The starting design is an 87-residue minibinder set against an acyltransferase from Peptostreptococcaceae, whose sequence here may be only one domain of the enzyme.

Target: MLSNFINKLKKEKELKKINIGVNCRIDKNVLLKYHENVFVGDNSYVNANTSLFAGKNSKIKIGSDCLISYNCHIRTTFHKYKQKDVLIREQGHGEEDIIIGNDVWIGYGAQIMSGVNIGNGA

Starting binder: SIDAFPAILRAHRDELVRMLVNFIREDFGVDMSERGVELTLPPPRRFPDDPLVGSLRYEDRVFNLNFDVEERDGQPVADVLVREVPQ

Co-folded model of the target and the binder:
Amino acid sequence: MLSNFINKLKKEKELKKINIGVNCRIDKNVLLKYHENVFVGDNSYVNANTSLFAGKNSKIKIGSDCLISYNCHIRTTFHKYKQKDVLIREQGHGEEDIIIGNDVWIGYGAQIMSGVNIGNGA
Amino acid sequence: SIDAFPAILRAHRDELVRMLVNFIREDFGVDMSERGVELTLPPPRRFPDDPLVGSLRYEDRVFNLNFDVEERDGQPVADVLVREVPQ
């Protein structure tokens, strides 16, 4: 009987409210910022300890058939500077989308910064 | 072992469909016929870290199935996490 192998069925918790396709998995230990601006296509996996840090005005778009390995950092935001000598401690941020195409494998510990576009099959 | 779990799902496909149809009706409010369901089961794992995921499609509705599997007393036992995929 299958009931010997199934403990329970439950709705996936709202803690990971990202836009993900069919046959995907986002590991429970993935760190998110602005999760509503994170998109993952079909058949893609994001492994543990990876950060997907979108911004208020920027998106992370990961295509289909992608594997994002462990401990990656993907971030759309960066610090801005007006003048080096006057306002160094002033807090400002820039943002640019990150677009990762289809059939892409991002290796362990990769750093993907704002404005990066990775084509299909990379 | 956990690697046996995809084969266990295949061996009990019809029972799994019944469980999912009942759960989705009760928890998502979507009535569906077992005959109209297309169930995609997890493939055998190639690597120990591969996730075990599948899906259920009924008409224009799609539900992602994450199988959170652990070994208990030598047997794979799973929680099934269900999420509707927006169309």

The binder's fourth strand pairs with the target's backbone from F5 to E12, while its first helix covers the same stretch, touching target L2, I6 and L9. Its second and third strands lie against target V22 to R25. Nothing here has been assayed: every structure and every effect on binding comes from a model. Each candidate is built from and compared with the template, the best design so far.

What happens with L52Q in a loop and R83P in the fourth strand? Computed binding stays about level, and the template is unchanged. Binder L52 only grazes target R25, and glutamine finds no lasting partner. Proline gives up R83's salt bridge to target E12 and its contact with I20, suggesting that these are dispensable in this pose, although the substitutions could offset each other.

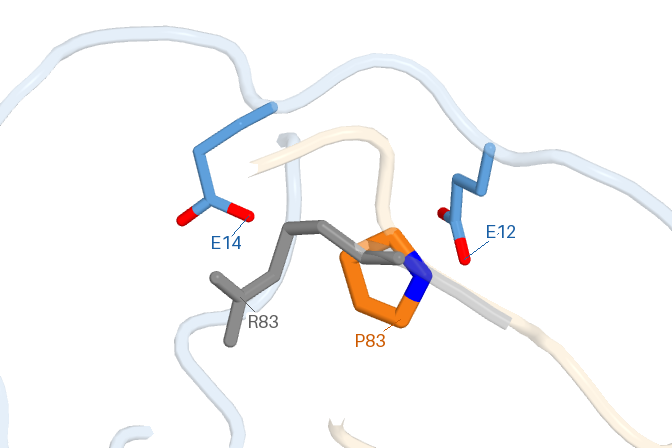
R83P near target E12 and E14, the old binder overlaid on the new pose, with the old side chain gray, the new one orange and target residues blue. In every panel, a dashed line is a polar contact in that particular model; the text counts only contacts that most of the models share.

How does A78K, in the fourth strand, fare? The candidate is predicted to bind far worse and is dropped. Binder A78 forms backbone hydrogen bonds with target F5 and N7, but with lysine the model cannot place the binder reliably. A long, charged side chain may fit poorly where the strands meet.

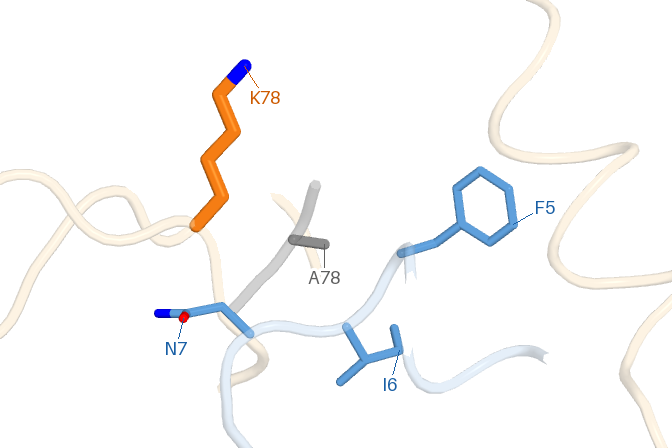
A78K overlaid on the earlier pose, beside target F5, I6 and N7.

What about L16M in the first helix with V85F in the terminal loop? The modelled interaction is about as strong as before, so the template stays. Methionine keeps leucine's contact with target L2. Phenylalanine touches target I20 as well as V22, but binder R83 loses I20 and binder V62 loses V22, so the ring may simply redistribute the packing.

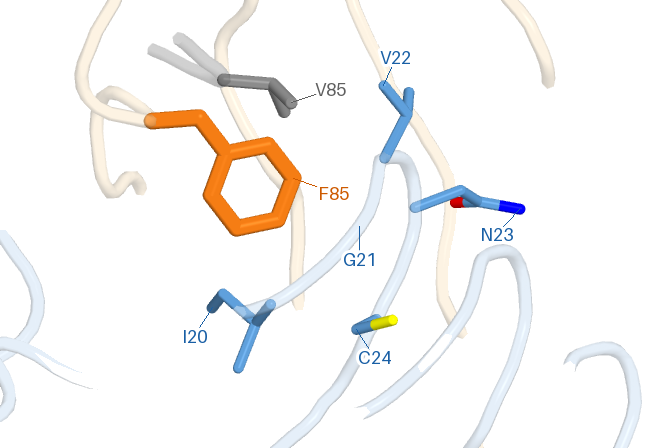
V85F beside target residues I20 to C24.

Where do R57A in the second strand and R83F lead? Computed binding goes up, and this candidate becomes the template. Binder R57 has no stable partner, and alanine just brushes target K28. Phenylalanine trades the salt bridge for packing against target E12, I18 and H35. The pose also shifts, bringing new hydrogen bonds from binder T40 to target N29 and from binder D49 to target H79. This pair alone cannot show which substitution is responsible.

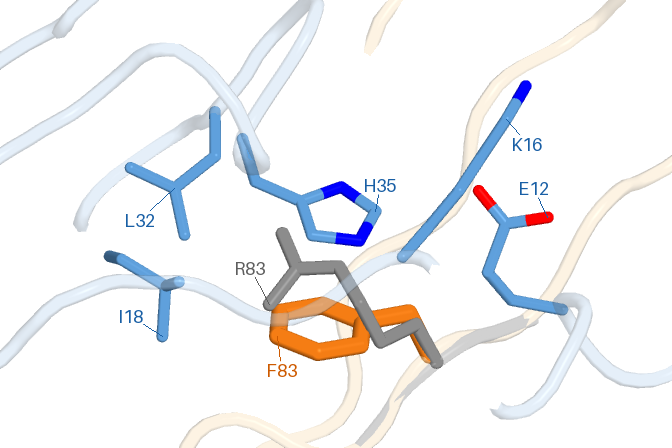
R83F among target E12, K16, I18, L32 and H35, with the old binder overlaid on the new pose.

How does the template respond to S55R in the second strand and L81M in the fourth? The modelled interaction gets much weaker, and both are discarded. Binder S55 now hydrogen-bonds to target N29, a role arginine does not take over. Methionine retains target K10 but loses E12, and the hydrogen bonds from binder T40 and D49 disappear. Arginine may be too bulky here, though either substitution could be at fault.

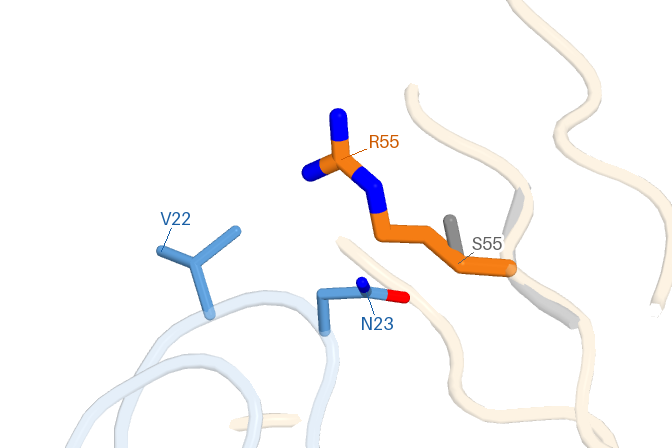
S55R near target V22 and N23, with the old binder overlaid on the new pose.

What does F83R do on its own, with A57 still in place? The candidate is predicted to bind worse, so phenylalanine stays. Arginine restores the salt bridge with target E12 but loses I18 and H35. This isolates position 83 and suggests that a ring settling into that patch is worth more than an exposed charge pair, for which water competes.

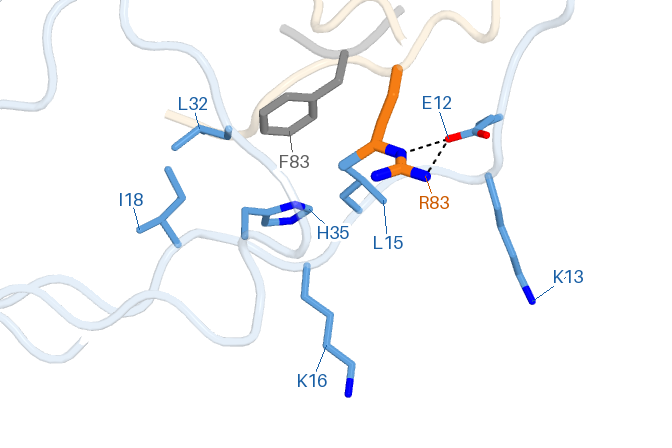
F83R among target E12, K13, L15, K16, I18, L32 and H35.

What follows from P48S in a loop and V53A in the second strand? Computed binding goes down, and neither is kept. Serine loses proline's faint contact with target H79. Binder V53 rests against target L31, K33 and F53, whereas alanine reaches only L31 and N29. Reduced hydrophobic contact is a plausible cause, as is a loop loosened by the loss of proline.

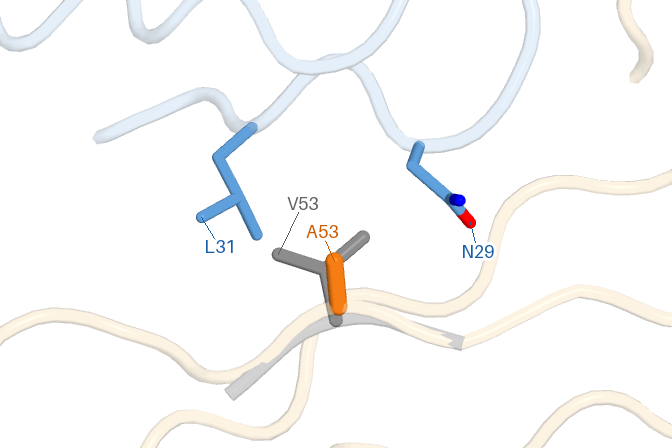
V53A beside target N29 and L31, with the old binder overlaid on the new pose.

What is the effect of L9E in the first helix? The modelled interaction gets weaker, leaving the template as it is. Binder L9 only skims target L2 and I6, and glutamate holds on to neither. Nearby contacts rearrange, and binder E15 loses its hydrogen bond to the backbone of target L2. A charge on this greasy face probably disturbs how the helix sits.

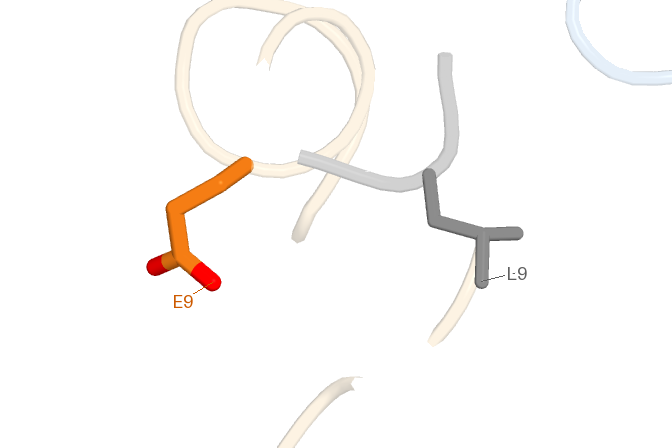
L9E with the old binder overlaid on the new pose and no target residue close enough to draw.

And D27E, farther along that helix? This candidate is predicted to bind better and takes over as the template. Both residues hydrogen-bond through their backbone to target K11, so the contacts do not explain the gain. Glutamate generally suits a helix better than aspartate does, which may contribute.

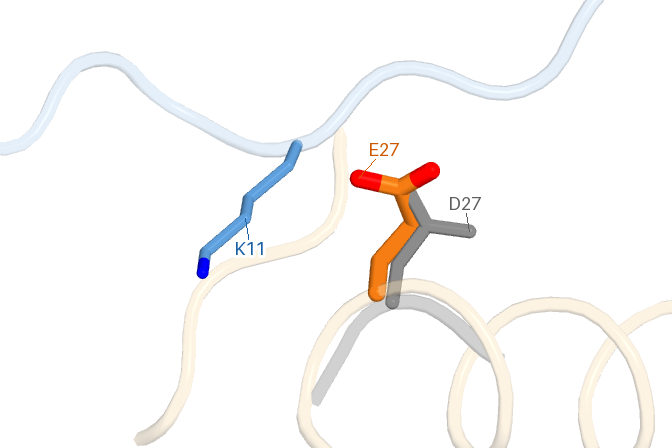
D27E beside target K11.

How does F83W compare? Computed binding hardly moves, and the template keeps phenylalanine. Tryptophan retains target E12, I18 and H35, adds I20 and L32, and hydrogen-bonds to H35. Meanwhile, binder D79 loses its salt bridge with target K10, and binder V85 loses L32. The site seems to accept a larger ring without rewarding it.

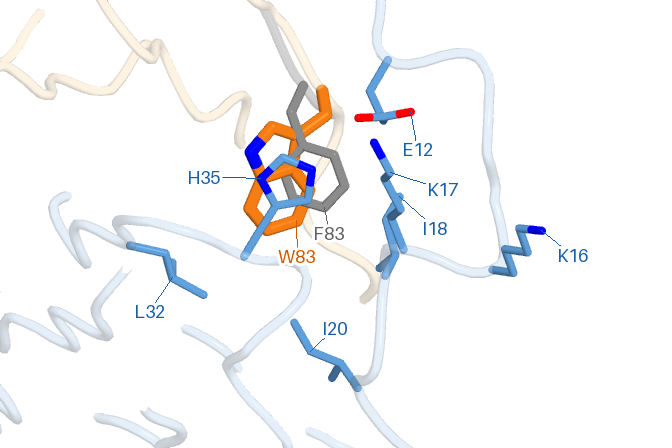
F83W among target E12, K16, K17, I18, I20, L32 and H35.

What comes of L16I and L20V, both in the first helix? Computed binding falls, and the pair is set aside. Position 16 still touches target L2 and position 20 still grazes target L9, but binder E15 loses its hydrogen bond and binder F83 loses target I18. Both new side chains branch close to the backbone, which helices tend to disfavor, so the cost may lie in the binder's own shape.

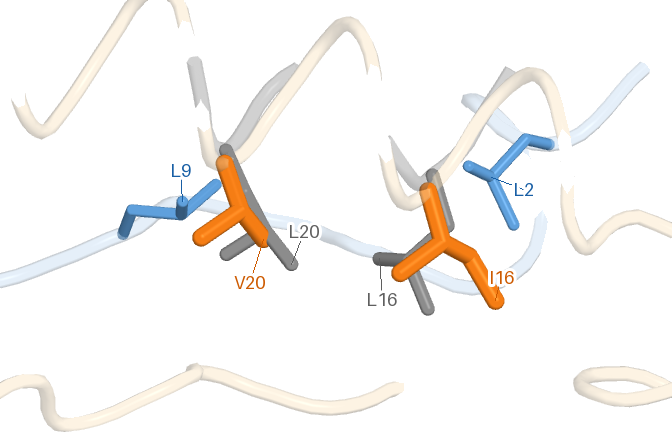
L16I and L20V near target L2 and L9.

What does F83L bring? The modelled interaction becomes much weaker, so phenylalanine remains. Leucine touches target E12, E14 and H35 but misses I18, and binder P86 loses target I20. Since phenylalanine and tryptophan both reach I18 and both outperform leucine, a broad aromatic surface appears to matter more than hydrophobicity alone.

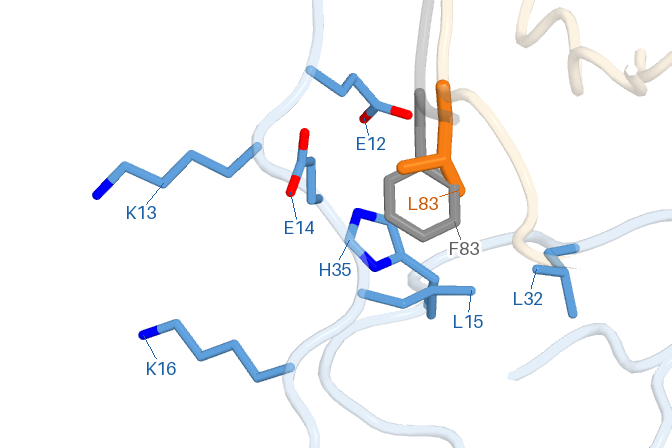
F83L among target residues E12 to K16, L32 and H35.

How do F28L in the first helix and Q87N at the chain's end work out? The candidate is predicted to bind worse and is not carried forward. Leucine still meets target K11, but the shorter asparagine loses glutamine's hydrogen bond to the backbone of target I26. Backbone pairing between binder V82 and target E12 also goes. These losses may explain the decline, though the substitutions are not tested separately.

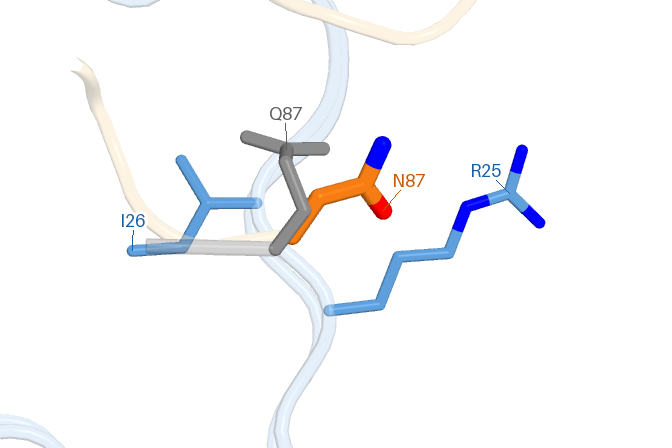
Q87N beside target R25 and I26.

What if H12Q in the first helix accompanies A78R? Computed binding drops sharply, and the template stands. Binder H12 normally lies against target M1 and L2, and A78 pairs with the target strand, but this candidate has no trustworthy placement. The resemblance to A78K points toward another long, positive side chain as the cause, without clearing H12Q.

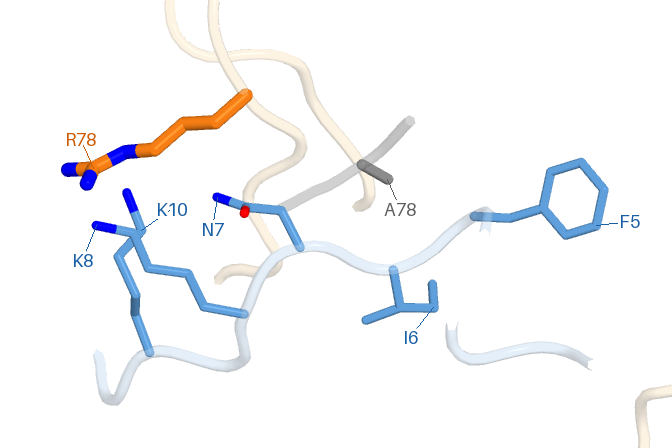
A78R overlaid on the earlier pose, near target F5, I6, N7, K8 and K10.

What do F23L in the first helix and R72E in the third strand produce? The modelled interaction gets stronger, making this the new template. Leucine keeps target L9 and K10 but releases K11, which binder E27 now lies against. Glutamate loses arginine's glancing contact with target N7. Elsewhere, binder D68 gains a salt bridge to target K33, and binder D79 trades its salt bridge with target K10 for a hydrogen bond to the K8 backbone. Added negative charge may suit this lysine-rich surface, but neither substitution can be credited alone.

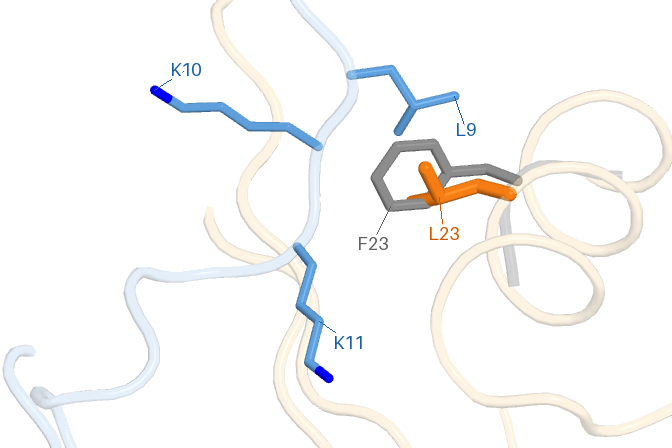
F23L beside target L9, K10 and K11.

How does A78K behave when joined by D79S? The candidate is predicted to bind far worse and is rejected. Lysine's backbone pairs with target N7 and K8 instead of F5 and N7, suggesting a slipped strand. Serine loses aspartate's hydrogen bonds to target N7 and K8, and binder H12 and E15 lose their hold on target L2.

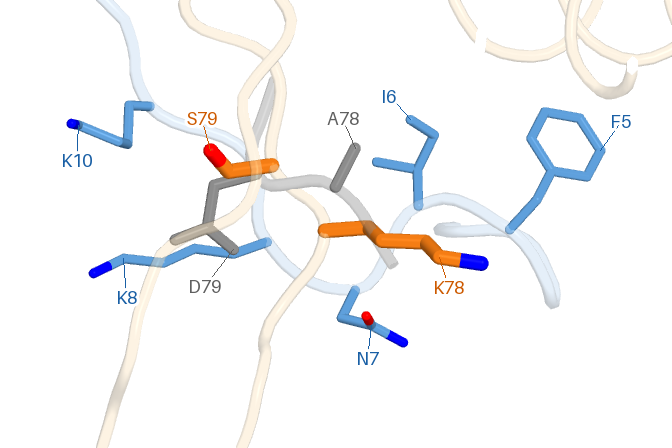
A78K and D79S near target F5, I6, N7, K8 and K10.

And what of D79S by itself? Computed binding again goes down steeply, so aspartate stays. Serine merely brushes target K8, with the hydrogen bonds to N7 and K8 gone, and binder D68 loses its salt bridge to target K33. This substitution is therefore costly even without A78K, probably because aspartate helps hold the paired strands in place.

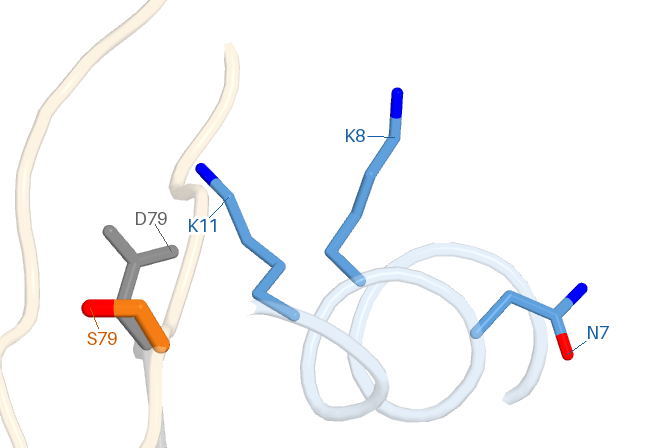
D79S near target N7, K8 and K11.

What does F5V do near the start of the first helix? The modelled interaction weakens greatly, and the substitution is left out. Binder F5 only lightly touches target F5 and I6, and valine actually sits against target F5, so direct contacts explain little. Binder Q75, however, loses target N4 and F5, hinting that the ring supports the binder's surrounding structure.

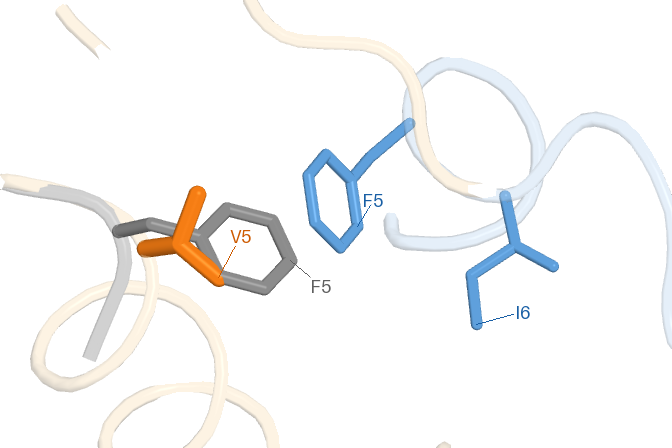
Binder substitution F5V beside target F5 and I6.

The best design overall carries F23L, D27E, R57A, R72E and R83F. It is predicted to bind far better than the starting design, with a confidently modelled interface.

Final binder: SIDAFPAILRAHRDELVRMLVNLIREEFGVDMSERGVELTLPPPRRFPDDPLVGSLAYEDRVFNLNFDVEEEDGQPVADVLVFEVPQ

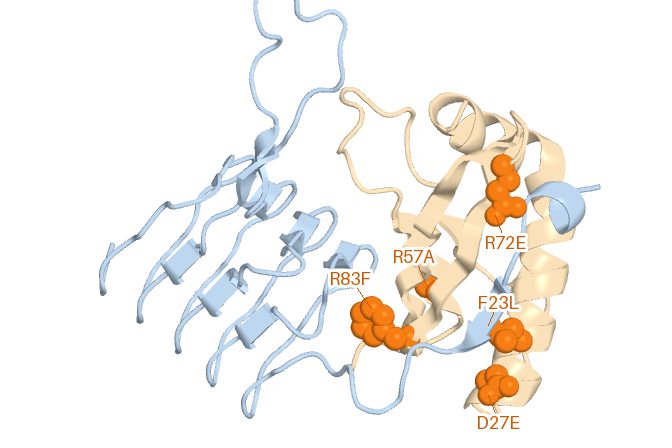
The whole final complex, with the target pale blue, the binder pale orange and side chains that differ from the start as orange spheres.

For this target, the predictions favor a binder strand that pairs with target F5 to E12 through positions 78, 80 and 82, with a small alanine at 78 and a hydrogen-bonding aspartate at 79. Position 83 does best with an aromatic ring near target L32 and H35, and phenylalanine is enough. The first helix should cover target L2, I6 and L9 with hydrophobic side chains such as L16, M19 and L23, while retaining its own F5 and L9 and carrying glutamate at 27.

With less direct evidence, the predictions also favor valine at binder position 53 against target L31 and F53, serine at 55 beside target N29, and acidic residues facing target K33 and R75. They argue against long, positive side chains at 78, serine at 79, leucine or arginine at 83, a negative charge at 9 and valine at 5, and more tentatively against the branched pair I16 and V20 in the helix. Extra contacts alone do not ensure better predicted binding, and residues that scarcely meet the target can still matter.